# Designing a minibinder against DinB

The target is the damage-inducible protein DinB from the Bacteroidota/Chlorobiota group.

Target sequence: MTSFFKELFEYSHHFNQKLFDVFNSSSSDKVPEKSVKLFNHILNAHQIWNNRVDAQQQAFGVWEIHTISNLKNIDQTNYQQTLQILDKCNLTEIINYTNSKGQIFSNSIRDILFHIINHSTYHRAQIATEFKQHGLEPLVTDYIFYKR

Starting binder sequence: PREVLEKIGEAAGIDLDNEDSAESLLQAYEEDDDLSDLEIADAMEKAGEVLQSSEEYKDDLDSAIKGKKPGSDEYFYGIYKVLKKIIHHHFHQ

Predicted structure:
């Protein structure tokens, strides 16, 4: 289970770094505004979920916009923190957490880790759609193509 | 209240002078536990912008978002609370 999650987070880290390269190499006028919001959201949510499992940073806002030059390092920090969770945590352990509306939830670390992967894939598909709608070539991020 | 709802609706692409549409937005926000939907977050952001430039509602908004980081859940919840009050006063008196 841990080794499969390491493969999934390697995949996620790889494409987050490629998205950073696309955003950083283009003029800001060229990248759709909604795509910038979605990429920041992917990274914010990853950081928020890592902190719910093992609090090591001040949590980001869920839709906070970071300076583009910081996004690479945010992804790298998120990735390293997830690797630490995978090395030191029992994935069947239940995490209790409270959302901003005061609601209390409980989930296993395993389900939280899968949610990070699944959530990022969901929003990456929205980014691809935004690129296409703006006449831009979307980044192909299918997992099976990555594993070839 | 009608004028501010019309301005928010124009910015967000939602007819907020229609009670069913306005209540649907409020319910969609309430059901989005983690504020994961871009269109809901965008609608709240645009509501905040319009409310910030409204003489009538600026003080209510400022009070609701005071000390809250822009882009945070708490910031958007502050905007939501003000918007909900406006919608309910407009349609439910």
């Amino acid at each position: 289970m841990t080794s499969f999650f390491k493969e999934l987070f390697e995949y996620s880290h790889h494409f987050n770094q490629k998205l950073f390269d696309v955003f950083n190499s283009s003029s800001s006028d060229k990248v759709p505004e909604k795509s910038v919001k979605l990429f920041n959201h992917i990274l914010n949510a990853h950081q928020i979920w890592n902190n719910r499992v093992d609090a090591q940073q001040q949590a980001f806002g869920v839709w906070e916009i970071h300076t583009i030059s910081n996004l690479k390092n945010i992804d790298q920090t998120n990735y390293q923190q997830t690797l630490q969770i995978l090395d030191k945590c029992n994935l069947t352990e239940i995490i209790n957490y409270t959302n901003s509306k005061g609601q209390i939830f409980s989930n296993s670390i395993r389900d939280i880790l899968f949610h990070i992967i699944n959530h990022s894939t969901y929003h990456r598909a929205q980014i691809a759609t935004e690129f296409k709608q703006h006449g831009l070539e979307p980044l192909v991020t299918d997992y099976i193509f990555y594993k070839r | 209240p009608r004028e501010v709802l019309e301005k928010i609706g124009e910015a967000a692409g939602i007819d907020l002078d229609n009670e069913d549409s306005a209540e649907s937005l409020l319910q969609a926000y309430e059901e989005d536990d983690d504020l994961s939907d871009l269109e809901i977050a965008d609608a709240m952001e645009k509501a905040g912008e319009v409310l910030q430039s409204s003489e009538e509602y600026k003080d209510d908004l400022d009070s609701a978002i005071k000390g809250k980081k822009p882009g945070s859940d708490e910031y958007f919840y502050g905007i939501y609370k003000v918007l909900k009050k406006i919608i309910h006063h407009h349609f439910h008196q």

All structures and binding outcomes described here are computed predictions, not measurements.

## 1. D17->T, D37->N and D73->E

Were the binder to take on D17->T, D37->N and D73->E, the predicted result would be improved binding. Loop position 17 makes no lasting target contact, and position 37 only grazes target W63 with either side chain. In helix 5, E73 still rests against target V62 and S100 but lacks aspartate's hydrogen bond to S100. These contacts do not explain the gain, and no single mutation can be credited. This candidate becomes the current lead.

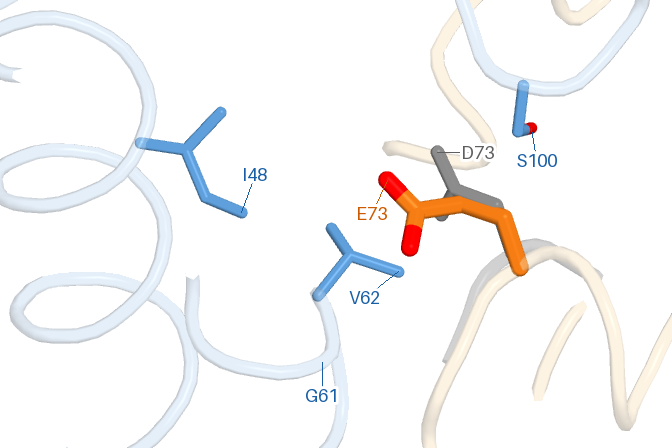
D73->E, with the old side chain gray, the new one orange, and target I48, G61, V62 and S100 blue. The close-ups each come from a single predicted structure, whose polar contacts are dashed; the text counts only contacts that most of the models share.

## 2. E73->N

Modelling E73->N suggests much poorer binding. Asparagine hydrogen-bonds to target S100 but no longer lies against target V62. Glutamate's extra length, its charge, or both appear to be worth more than that hydrogen bond, and E73 stays.

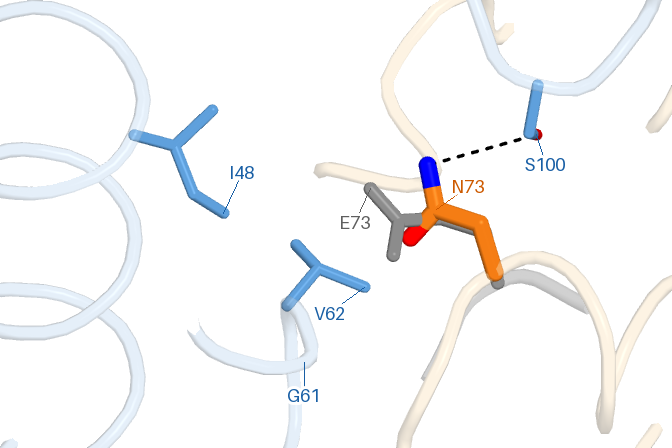
E73->N beside target I48, G61, V62 and S100.

## 3. D32->N and D34->T

The candidate carrying D32->N and D34->T is predicted to lose considerable strength against the current lead. Binder position 32 gives up its backbone hydrogen bond to target K101, while position 34 only brushes the target before and after. Nearby, binder D33 loses its backbone hydrogen bond to target N99, and binder L35 stops packing against target W63. Removing these negative charges may rearrange the loop, though either mutation could be responsible. Neither is kept.

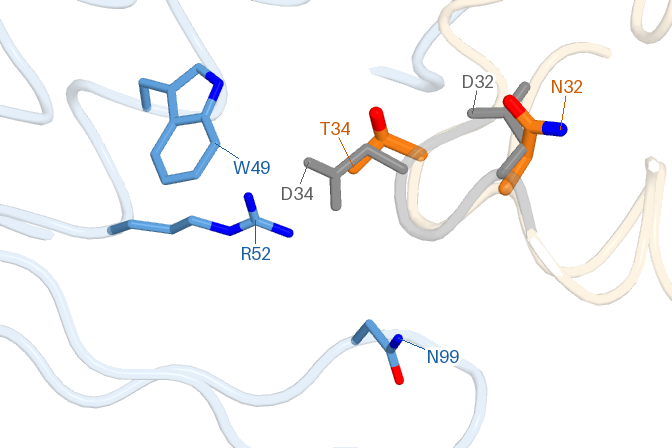
D32->N and D34->T with target W49, R52 and N99.

## 4. F76->V

Given F76->V, predicted binding drops. From helix 5, the binder's phenylalanine lies against target W63, whereas valine makes no lasting target contact. The smaller side chain probably cannot reach the tryptophan ring, and the current lead retains F76.

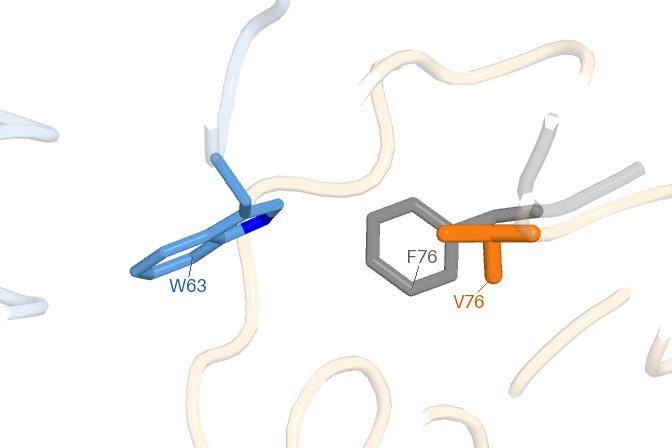
F76->V with target W63.

## 5. G71->K

For G71->K, the computed verdict is beneficial. This loop position keeps its backbone-to-backbone hydrogen bonds with target V62 and W63, and lysine adds packing against target W63 and E64. Its long side chain plausibly covers surface that glycine leaves bare.

Elsewhere, binder S36 gains hydrogen bonds to target H41 and H123, and binder K69 meets target F60. Binder E45 loses its salt bridge to target K37, and binder E73 its packing against target S100. K71 joins the current lead.

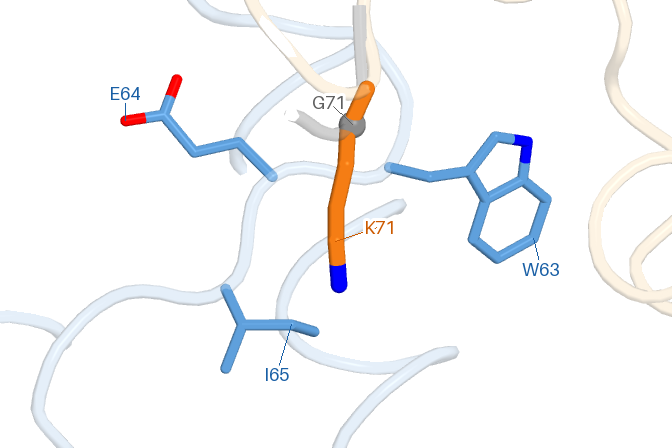
G71->K alongside target W63, E64 and I65.

## 6. D42->E

The predicted effect of D42->E on binding is roughly neutral. Either acid at this helix 3 position forms a salt bridge with target K37, so the extra methylene seems to add little. D42 remains.

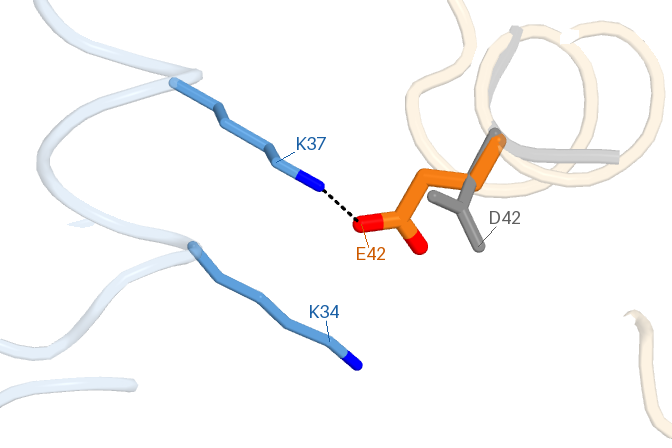
D42->E with target K34 and K37.

## 7. E30->M

Were the binder to adopt E30->M, binding would be expected to improve. This helix 2 position exchanges a backbone hydrogen bond to target K101 for packing against the same residue. Lysine has a long hydrocarbon stem beneath its charge, which may suit flexible, nonpolar methionine. Binder D34 also gains a salt bridge with target R52, while binder S36 loses its hydrogen bond to target H123. M30 is carried forward.

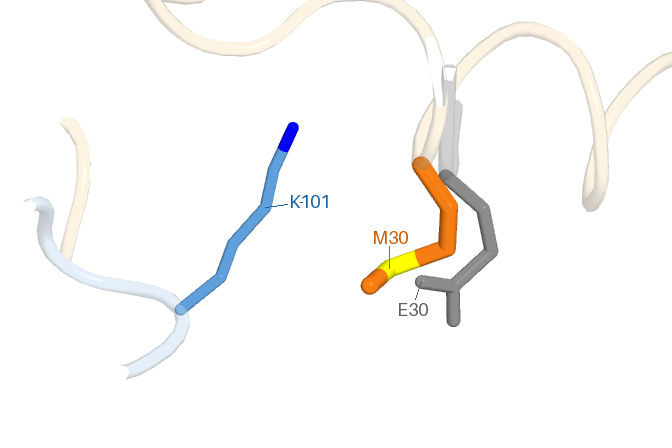
E30->M next to target K101.

## 8. S36->I

Modelling S36->I points to poorer binding. The binder's loop serine hydrogen-bonds to target H119, whereas isoleucine only presses against it. A small polar group probably suits this histidine better than a branched hydrocarbon does, and S36 stays.

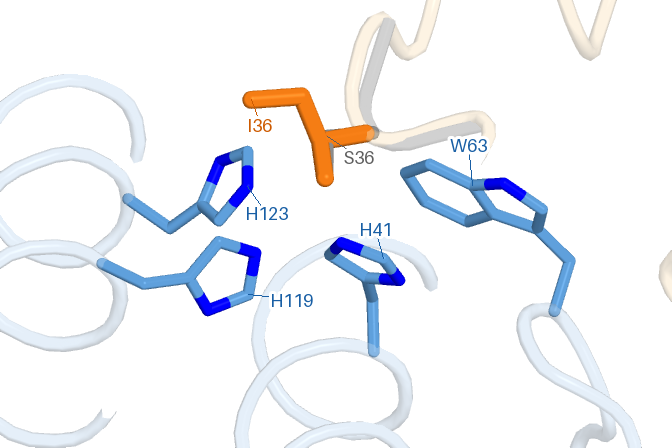
S36->I among target H41, W63, H119 and H123.

## 9. Y75->W

The Y75->W candidate keeps about the same predicted binding strength as the current lead. Neither ring at this helix 5 position holds a contact with the target. Neighboring binder F76 gains packing against target V62 without evident benefit, and Y75 is retained.

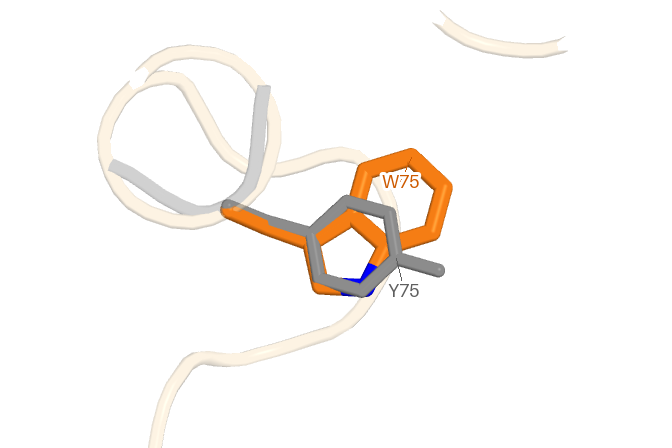
Y75->W, with no target residue near enough to be drawn.

## 10. P70->N and K71->V

Given P70->N and K71->V, predicted binding falls sharply. Binder V71 preserves lysine's backbone hydrogen bonds and packing partners, but N70 loses proline's faint contact with target G61. Binder K69 also stops resting against target F60 and G61. Proline's rigidity may help shape this loop, or branched valine may fit it poorly; the paired mutations cannot separate these explanations. Both are discarded.

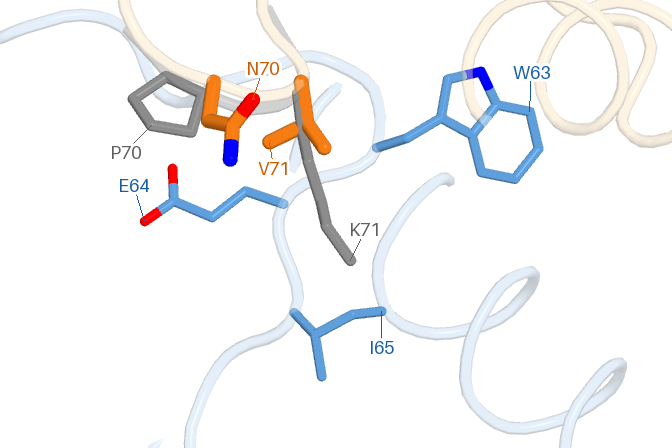
P70->N and K71->V with target W63, E64 and I65.

## 11. E10->K and D33->P

For E10->K with D33->P, the computed verdict is beneficial. Position 10, in helix 1, has no lasting target contact in either form. Binder P33 keeps aspartate's backbone hydrogen bond to target N99 and its packing against target F105, while binder K69 loses its packing against target F60 and G61.

The contacts do not account for the improvement. Proline may stiffen the loop in a useful shape, but the charge reversal could also contribute. Both mutations enter the current lead.

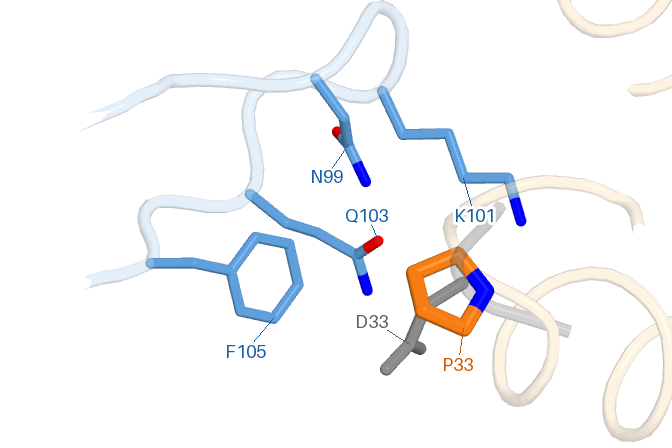
D33->P near target N99, K101, Q103 and F105.

## 12. M30->E

The predicted effect of the reversion M30->E is strongly detrimental. In the current lead, methionine lies against target K101 and makes a backbone hydrogen bond to target Q103. Glutamate offers only a backbone hydrogen bond to K101. Binder P33 also loses its packing against target F105, although binder K69 regains target F60 and G61. Together with candidate 7, this suggests that nonpolar packing matters at position 30. M30 stays.

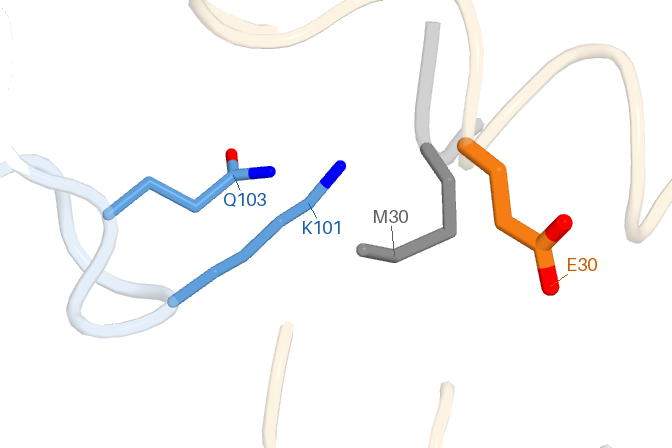
M30->E beside target K101 and Q103.

## 13. P33->Y, D34->W and E73->M

Were the binder to take on P33->Y, D34->W and E73->M, the predicted result would be a large loss of binding. Y33 lacks proline's contacts with target N99 and F105. Binder positions 34 and 73, which both form salt bridges with target R52 in the current lead, lose those pairings. M73 still touches target V62 and adds a backbone hydrogen bond to target S100.

Binder W34 settles against target V62 and W63, taking over the backbone hydrogen bond to W63 from binder L35, which now engages target H41 and V62. The rearranged loop and the missing charges are both plausible causes, and none of the mutations is kept.

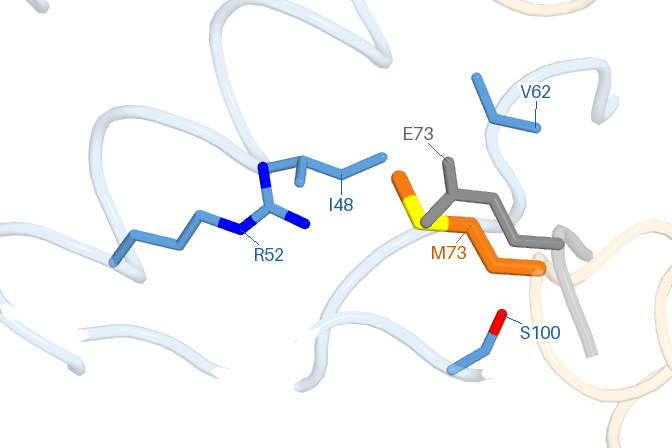
E73->M with target I48, R52, V62 and S100.

## 14. E73->H

Modelling E73->H suggests weaker binding. Histidine fits against target I48 and V62 and makes a backbone hydrogen bond to target S100, but the salt bridge to target R52 disappears. New contacts from binder D34 to target W49 and from binder S36 to target H123 apparently do not make up for the missing acid. E73 remains.

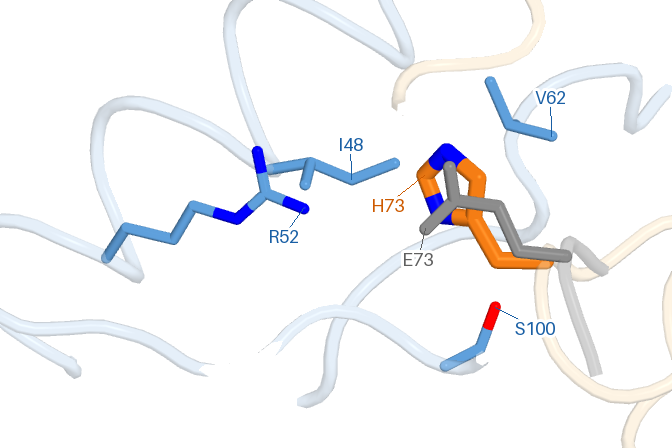
E73->H among target I48, R52, V62 and S100.

## 15. A41->S and E73->D

The candidate with A41->S and E73->D is predicted to lose strength against the current lead. In helix 3, serine contacts target W63 as alanine does, though it is more polar. Binder D73 trades target R52 and V62 for hydrogen bonds and packing with target S100 and a salt bridge with target K101. Binder Y29 loses its backbone hydrogen bond to that lysine. Aspartate may be too short to reach R52, but its effect cannot be separated from serine's. Neither mutation is adopted.

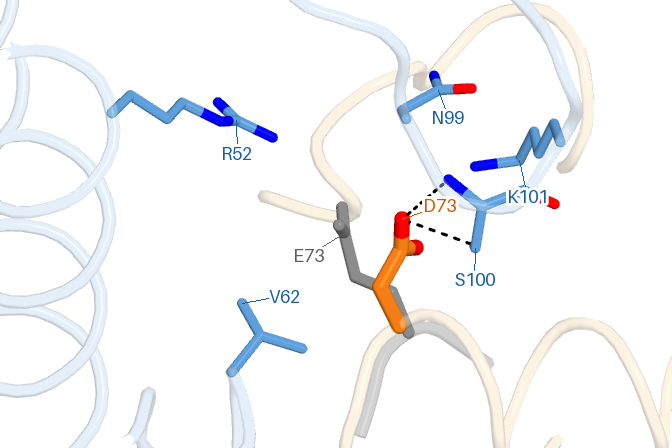
E73->D with target R52, V62, N99, S100 and K101.

## The final design

The best design is candidate 11, which carries E10->K, D17->T, E30->M, D33->P, D37->N, G71->K and D73->E. It is predicted to bind far better than the starting binder, and its interface is modelled with confidence.

Final binder sequence: PREVLEKIGKAAGIDLTNEDSAESLLQAYMEDPDLSNLEIADAMEKAGEVLQSSEEYKDDLDSAIKGKKPKSEEYFYGIYKVLKKIIHHHFHQ

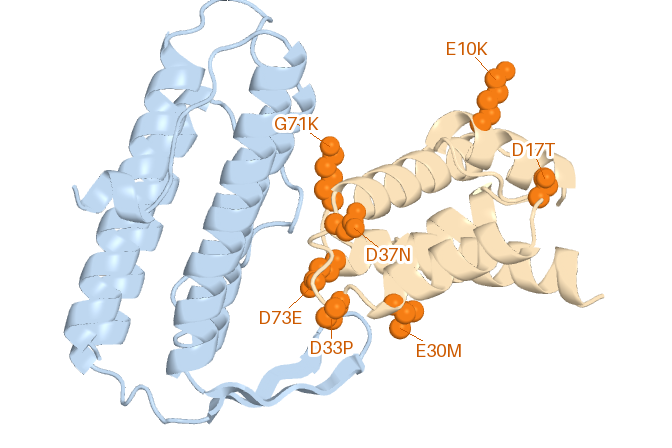
The final complex, with the target pale blue, the binder pale orange, and side chains that differ from the start as orange spheres.

## What this target wants from a binder

The predictions favor surrounding target W63 with binder L35, L38, A41, K71 and F76. Phenylalanine does better than valine at 76, and lysine better than glycine at 71, where the backbone also bonds to the target. A second patch, on target N99, K101, Q103 and F105, engages binder Y29, M30, D32 and P33. Methionine at 30 is well supported, whereas proline at 33 is tested only alongside other mutations.

Among polar contacts, the predictions favor glutamate at binder position 73, which joins binder D34 in pairing with target R52, and serine at 36 facing target H119. Either acid at binder position 42 serves target K37.

They disfavor glutamate at 30, isoleucine at 36, and shorter or uncharged replacements at 73, even when these add hydrogen bonds. The combined mutations that remove the loop acids at 32 and 34, put large aromatics at 33 and 34, or replace P70 and K71 all appear in candidates with much weaker predicted binding.